The target is 3-hydroxylacyl-ACP dehydratase from Betaproteobacteria.

Target sequence: MLGRDAIAARIPHTGRMVLLDHVLEWDAQSIRCATRSHLDANNPLRDPGGLPVWAGVEYAAQAAAVHGSLLAGGAPRLGYLALARDVRPHCERLDSIEGELVARVTVVHADPAGAIYDFELTCATRVLLTGRATLMYAKVSA

Starting minibinder sequence: GMTLNELLQLPLKLRIRILKLNHQIVGGNPSEATKQKIKAKILLLIEDFYEVAAKDLGDKEKAKKFKQMQRDFFMSQ

The predicted pose of the binder on its target:
């Protein structure tokens, strides 16, 4: 099981910006990651009204970046969320959701420069946010 | 100056604002005048977002391409 340290090693974020706690499962097409960081009062994406559901796009983006890293043999990749479309909320805030969040992302298309994922953020059987995200991998400077 | 975490958070916070504004159109029932005001705000935020993205990606042409795709998406709502 890949925990928070393994996730952090595969994304550019550090500290509290590592939003995912562990990988539940993954294969060539998809990954499911779990977390309780939405309940953390020090979550960096909070505003005065709490943690907006729209922050769930970053949960999905981090899961997608971890998936891309695992497929590429573990090398970290700076994944930039270039597009978000068809993002549909089913709640207003994540910080009021009592329970574990699961970010599931599924590859729609991938190539060396980036990937398109469908995503779903859930708690138990409750769907909280869905959409499609395009990640583009940044060039690595020598 | 800004920390790496602060630099990485700016485009995300702009993205969240764009999504919130678009939801007022899609999830609400605004007058046509209000809808056009919201769309104008979205376009300004898209400009800001892709200005930051051009620097972060190190590729102005890709950032312009993604900007146009994002603009087309929100204007077709």
């Amino acid at each position: 099981m890949l925990g928070r340290d393994a996730i952090a090693a595969r994304i550019p974020h550090t500290g509290r910006m590592v939003l995912l706690d562990h990988v539940l499962e993954w294969d060539a097409q998809s990954i499911r990651c779990a977390t309780r960081s939405h309940l953390d009062a020090n979550n960096p994406l909070r505003d005065p009204g709490g943690l907006p559901v729209w922050a769930g796009v970053e949960y999905a983006a981090q899961a997608a970046a971890v998936h891309g890293s695992l497929l590429a043999g573990g090398a970290p990749r700076l994944g930039y969320l270039a597009l978000a479309r068809d993002v549909r909320p089913h709640c207003e805030r994540l910080d009021s959701i009592e329970g574990e969040l699961v970010a599931r992302v599924t590859v729609v298309h991938a190539d060396p420069a980036g990937a398109i994922y469908d995503f779903e953020l859930t708690c138990a059987t409750r769907v909280l946010l869905t959409g499609r995200a395009t990640l583009m991998y940044a060039k690595v400077s020598a | 100056g800004m920390t790496l975490n602060e630099l990485l958070q700016l485009p995300l916070k702009l993205r969240i604002r764009i999504l919130k504004l678009n939801h007022q159109i899609v999830g609400g029932n605004p007058s046509e005048a209000t809808k056009q005001k919201i769309k104008a705000k979205i376009l300004l935020l898209i400009e800001d977002f892709y200005e930051v993205a051009a620097k972060d990606l190190g590729d102005k042409e890709k950032a312009k391409k993604f900007k146009q795709m994002q603009r087309d998406f929100f204007m077709s709502q």

All structures and outcomes described here are computed predictions, and none has been measured.

## Round 1: F73M

The first swap replaces F73, which sits on the binder's third helix and rests against target R85, with methionine. The model suggests that F73M leaves affinity about where it was, so the starting design remains the incumbent. M73 keeps the contact with R85 and also reaches target L83. A flexible nonpolar chain apparently covers this surface about as well as a ring.

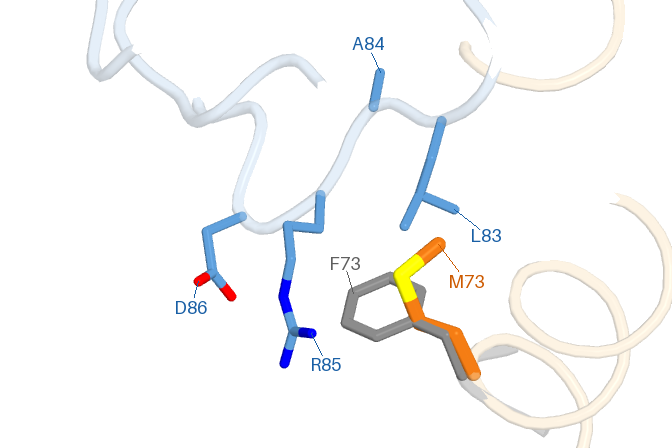
F73M is shown beside target L83, R85 and D86, with the old side chain gray, the new one orange and the target's residues blue. Dashes in these pictures mark polar contacts in a single prediction; the discussion ignores those that don't recur across predictions.

## Round 2: F66I

On the same helix, F66 lies against target A82, L83 and M136, and F66I exchanges its ring for a smaller, branched side chain. Computed against the incumbent, the outcome is strongly positive for binding, and the swap is carried forward.

I66 retains A82 and M136 but meets target Y80 in place of L83. Elsewhere, binder N5 reaches target M17, binder M69 reaches target T134, and binder K62 hydrogen-bonds to the backbone of target Y137, although binder Y50 loses its backbone bond to A82. The compact isoleucine may let the helix settle more closely on the target's strands.

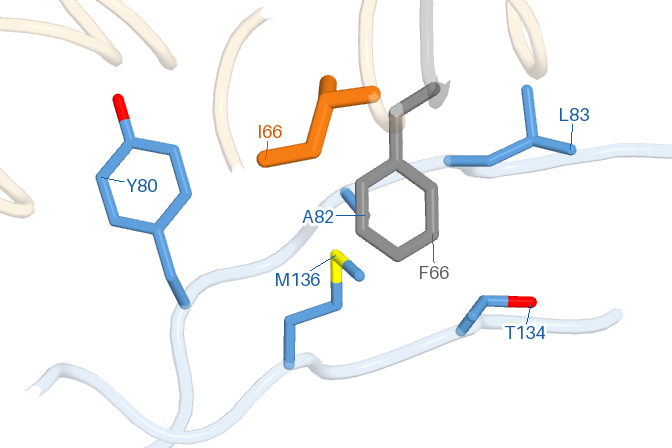
F66I is shown among target Y80, A82, L83, T134 and M136.

## Round 3: P11A

P11A puts alanine in the binder's first helix, in place of a proline that only grazes target Y80. The predicted binding outlook is strongly negative, and the incumbent stands. A11 has no lasting target contact, and the binder shifts. Its K13 gains target P44 and L45, while its N5, R15 and F49 lose contacts with target T14, L81 and Y80, respectively. In this sequence, proline may matter through the shape it gives the helix.

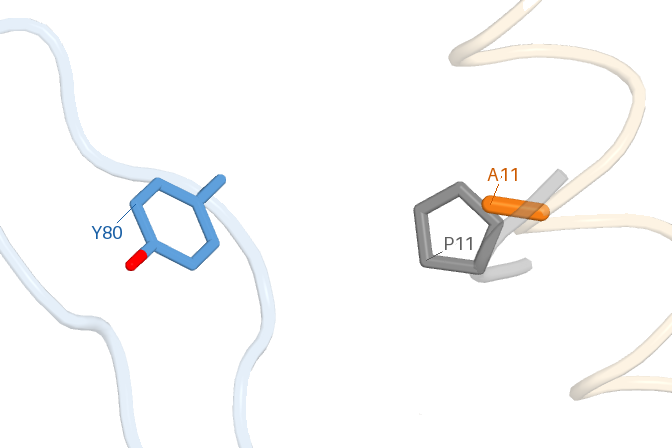
P11A is shown next to target Y80.

## Round 4: F49L

Binder F49, on the second helix, leans on target Y80, and F49L makes it aliphatic. Checked in silico, the swap looks like a large downgrade and is dropped. The model cannot place the variant reliably, so its contacts are unknown. A flat ring may support Y80 in a way that leucine's forked tip cannot.

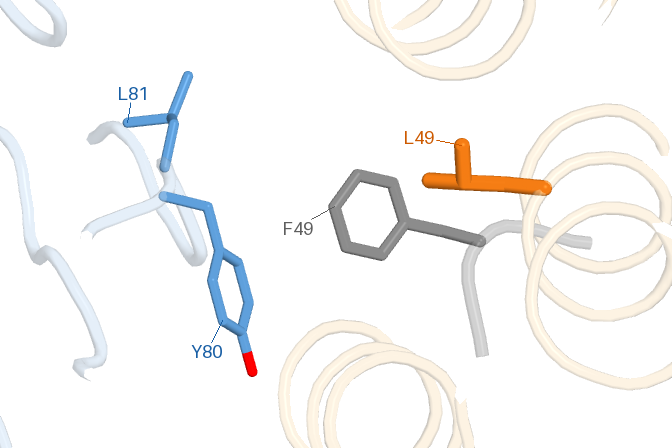
F49L is shown with target Y80 and L81.

## Round 5: H23V, F49R, V52W and I66F

This round combines H23V, F49R, V52W and I66F. In the incumbent, H23 touches target W54 and P89, F49 rests on target Y80, V52 brushes that same ring, and I66 meets target Y80, A82 and M136.

The model suggests that the combination leaves affinity far lower than before, and none of it is kept. No dependable binding arrangement emerges. I66F undoes an earlier gain, and arginine and tryptophan may crowd Y80, but the loss cannot be assigned to any single swap.

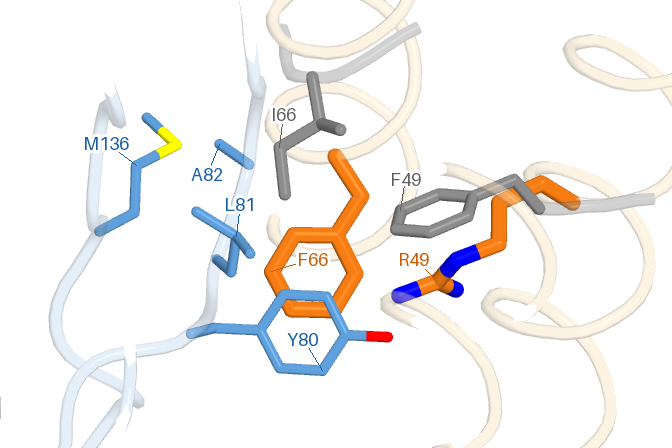
I66F and F49R are overlaid on the incumbent's pose near target Y80, L81, A82 and M136.

## Round 6: L8M, L12Y, G58K and Q70H

The swaps here are L8M, L12Y, G58K and Q70H. On the first helix, L8 touches target H13, and L12 touches target L45 and E58. G58 occupies a binder loop without a stable target contact, while Q70, on the third helix, hydrogen-bonds to the backbone of target A82. The computed outcome is strongly negative for binding, and the incumbent is retained.

M8 slips off H13, which now hydrogen-bonds to binder Y12, and this tyrosine also touches target M17, L45 and E58. Binder N5 loses target T14 and M17, perhaps displaced by the larger ring. K58 remains unengaged, and H70 trades the backbone bond for contact with target L83. Either bulk at position 12 or the lost bonds could contribute.

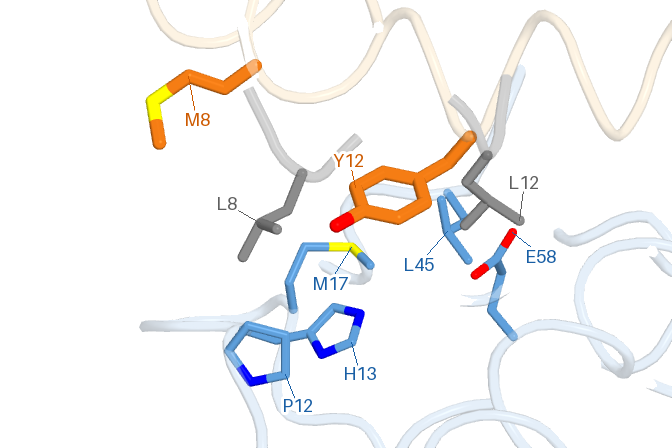
L12Y and L8M are shown with target P12, H13, M17, L45 and E58.

## Round 7: Q70V

Q70V substitutes a short, nonpolar side chain for the binder glutamine that bonds to the backbone of target A82. Its modelled binding outlook is sharply negative, so Q70 stays. The variant finds no convincing position on the target. Valine's side chain cannot hydrogen-bond, and the result suggests that this strand needs a polar partner long enough to reach its backbone.

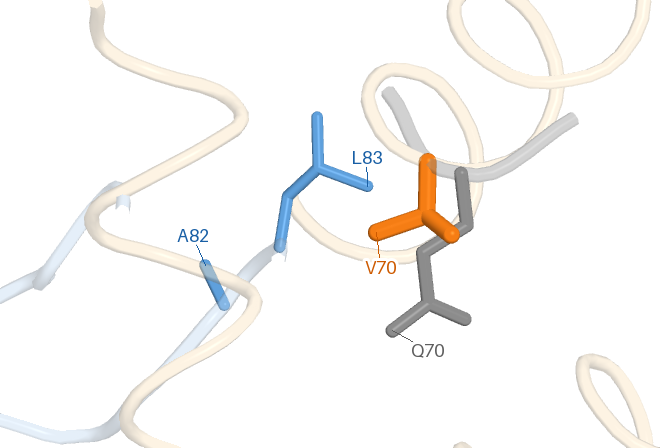
Q70V is overlaid on the incumbent's pose beside target A82 and L83.

## Round 8: V52A

V52A trims a second-helix residue that makes only glancing contact with target Y80. In silico, it looks like a major downgrade, and the incumbent is unchanged. The model gives no trustworthy placement for the variant. So faint an original contact does not explain the loss, though valine may help organize its neighbours in the binder.

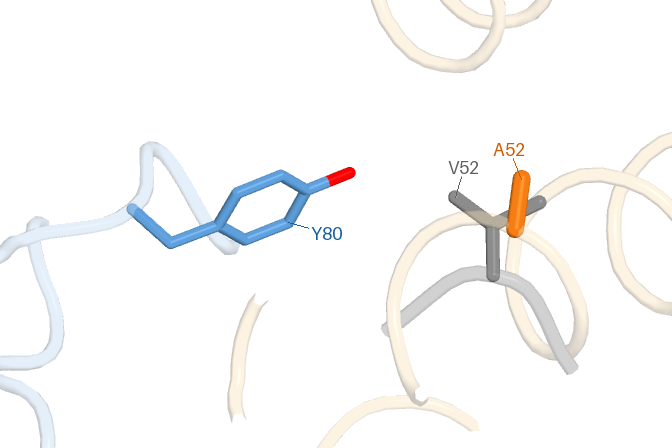
V52A is shown near target Y80.

## Round 9: Q9R

Binder Q9 lies against target M17, and Q9R gives this first-helix position greater length and a positive charge. The model suggests that affinity ends up much lower, and the swap is discarded. R9 keeps M17 and adds target P44, but binder L19, D56 and M69 lose packing against target V87, Y80 and T134, respectively. Accommodating arginine at one edge may loosen the fit farther along the interface.

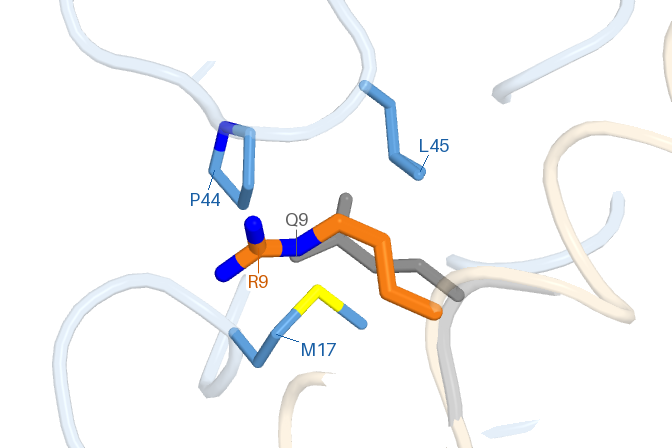
Q9R is shown with target M17, P44 and L45.

## Round 10: F49Q

F49Q replaces the binder ring that rests on target Y80 with a polar amide. Computed against the incumbent, the outcome is negative for binding, and phenylalanine is retained. Q49 scarcely reaches Y80, and binder D56 loses both its hydrogen bond and its packing with that tyrosine. Together with F49L, this suggests that a ring matters more here than hydrophobicity alone.

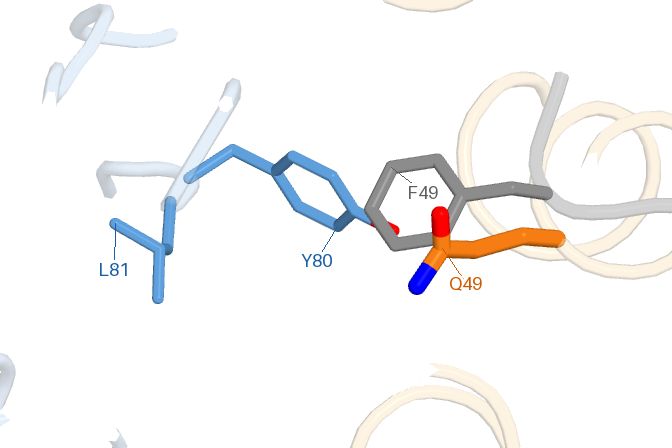
F49Q is shown beside target Y80 and L81.

## Round 11: I66L

Binder I66 sits among target Y80, A82 and M136, and I66L moves its branch point without changing its size. Checked computationally, the swap looks like a severe downgrade and is not adopted. The bound arrangement becomes too uncertain to interpret. Since both leucine and phenylalanine fare worse than isoleucine, the site seems to select for a particular shape, with branching close to the backbone.

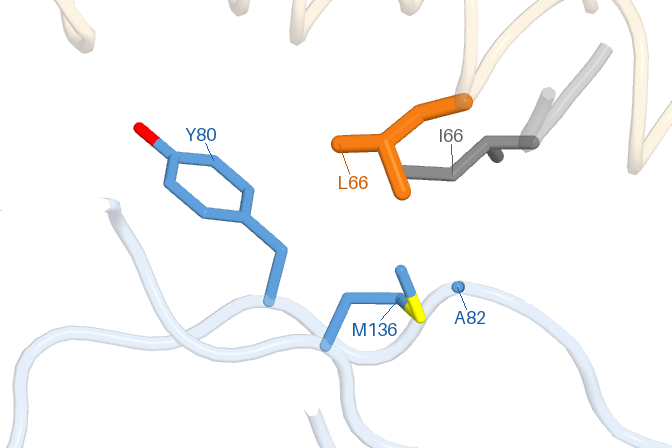
I66L is shown among target Y80, A82 and M136.

## Round 12: L12A, F49H, D56V and F73Y

This round makes L12A, F49H, D56V and F73Y together. Beforehand, L12 touches target L45 and E58, and F73 touches target L83 and R85. F49 and D56 both lie against target Y80, with D56 also hydrogen-bonded to it. The predicted binding outlook is positive, and the variant becomes the incumbent.

H49 now both rests on Y80 and hydrogen-bonds to it, while V56 keeps a nonpolar contact there. Y73 preserves the old packing and adds a hydrogen bond to the backbone of target D86. A12 touches only E58, but binder R15 gains a salt bridge to that glutamate, and binder I16 gains target L45 and P52. The smaller alanine may allow a closer approach, although this round cannot divide the credit among the swaps.

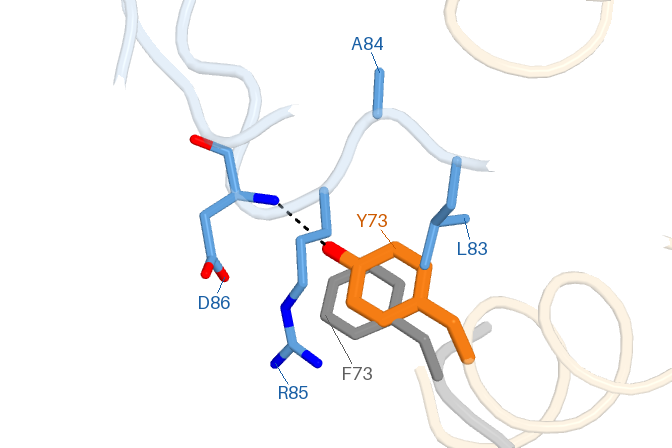
F73Y is shown with target L83, A84, R85 and D86.

## Round 13: H49F

H49F restores phenylalanine where the binder's histidine touches and hydrogen-bonds to target Y80. The model suggests that this leaves affinity lower than before, so H49 is kept. F49 still lies against Y80 but cannot form the bond, and no other contact changes. The comparison isolates part of the preceding round and implies that a ring with a suitably placed polar atom serves better than a plain one.

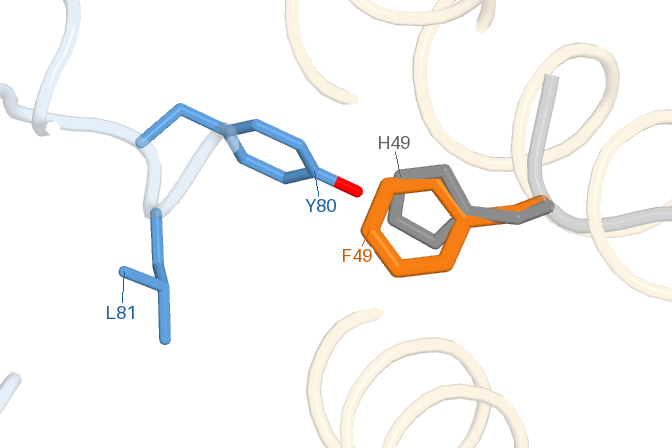
H49F is shown next to target Y80 and L81.

## Round 14: H23F, H49Y, A53W and I66F

H23F, H49Y, A53W and I66F each introduce a larger, aromatic side chain. In the incumbent, H23 touches target W54 and P89, while H49, A53 and I66 surround target Y80, with H49 bonded to it and I66 also meeting target A82 and M136. The computed outcome is negative for binding, and the set is rejected.

F23 keeps the same partners, and W53 spans target G79 and Y80. Y49 leaves Y80 to bond with the backbone of target L81, and F66 exchanges Y80 for target L83. Binder N5 also loses target T14 and M17. Added bulk around Y80 plausibly disturbs the fit, but no swap is tested alone here.

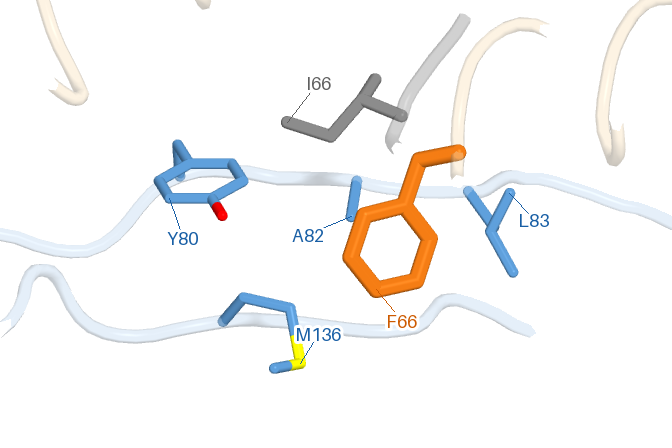
I66F is shown among target Y80, A82, L83 and M136.

## Round 15: R15E

Binder R15, on the first helix, forms a salt bridge with target E58 and both touches target L81 and bonds to its backbone. R15E reverses the charge. The modelled binding outlook is roughly neutral, and the incumbent keeps R15. E15 retains only the packing on L81, while binder L19 gains target A84 and binder K62 loses target M136. These contacts do not explain the tolerance, but the arginine's polar interactions may contribute little on balance.

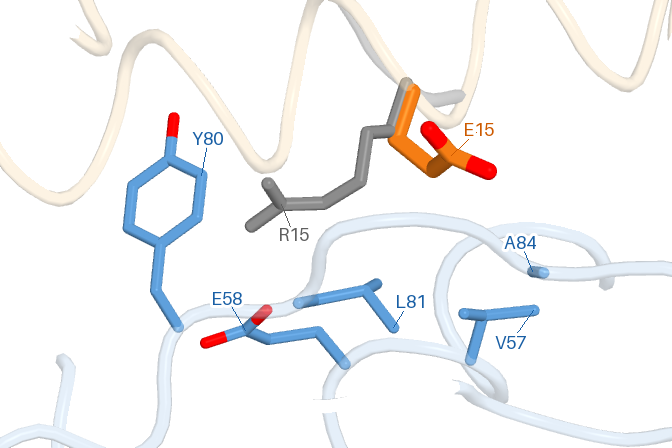
R15E is shown with target V57, E58, Y80, L81 and A84.

## Round 16: M69H

M69H places a polar ring on the third helix, where methionine lies against target L83 and T134. Checked in silico, it looks like a wash, and M69 remains. H69 only skims L83 and loses T134, while binder K13 gains target L45. The methionine's contacts may be of minor value, or the gain elsewhere may offset them.

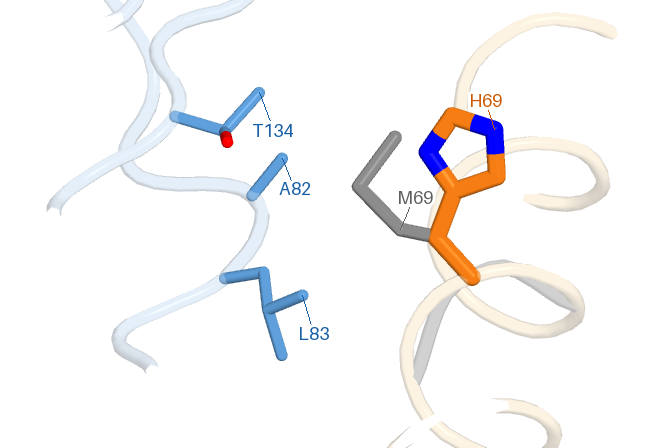
M69H is shown near target A82, L83 and T134.

## Round 17: P11A

P11A is now made in an incumbent whose P11 rests against target Y80. The model suggests that the swap leaves affinity higher than before, and it is carried forward. A11 only brushes Y80, but binder R15 gains a hydrogen bond to that tyrosine, and binder K13 meets target L45.

The same swap is strongly unfavorable in round 3, and the two backgrounds differ only by the swaps of round 12. One possibility is that, with the neighbouring L12 reduced to alanine, the helix can lose its proline without shifting the binder out of place.

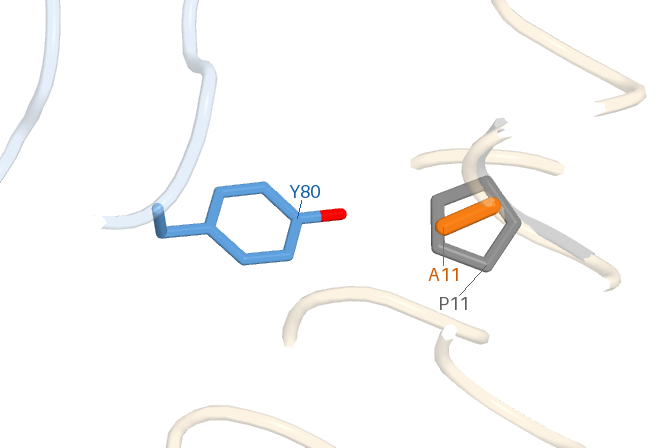
P11A is shown beside target Y80.

## The resulting design and the target's preferences

The round 17 variant is the best of the series and is predicted to bind far better than the start. It carries P11A, L12A, F49H, D56V, F66I and F73Y.

Final sequence: GMTLNELLQLAAKLRIRILKLNHQIVGGNPSEATKQKIKAKILLLIEDHYEVAAKVLGDKEKAKKIKQMQRDYFMSQ

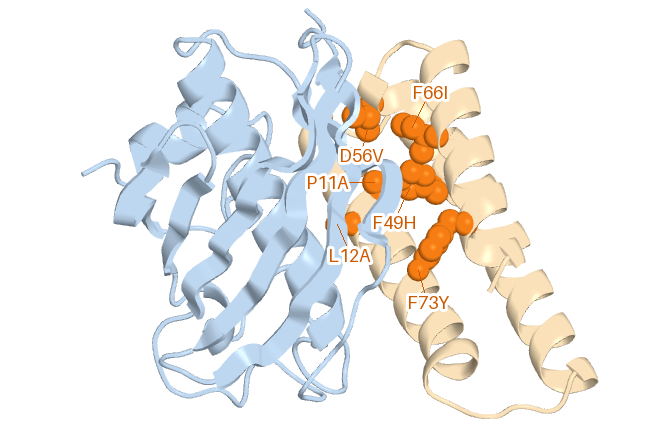
The final complex is shown with the target pale blue, the binder pale orange and the side chains that differ from the start as orange spheres.

The predictions favor a binder that fits closely around target Y80 and the adjoining strand surface. Among the residues tried, they prefer histidine's hydrogen-bonding ring at binder position 49, isoleucine at 66, valine at 52, and glutamine at 70, where it reaches the backbone of target A82. Binder A53 and V56 complete the packing around Y80, and Y73 bonds to the backbone of target D86, though none is assessed separately.

On the first helix, the predictions favor glutamine over arginine at 9, and alanine at 11 only in the background containing A12, H49, V56 and Y73. Binder I16, L19, K20 and H23 cover target W54, with K20 also paired with target D47, but their individual importance is untested. Positions 15, 69 and 73 each tolerate the single swap tried. The changes to avoid, by these predictions, are leucine or phenylalanine at 66, removal of the ring at 49, alanine at 52, loss of the polar side chain at 70 and, less certainly, added bulk at 12 or around target Y80.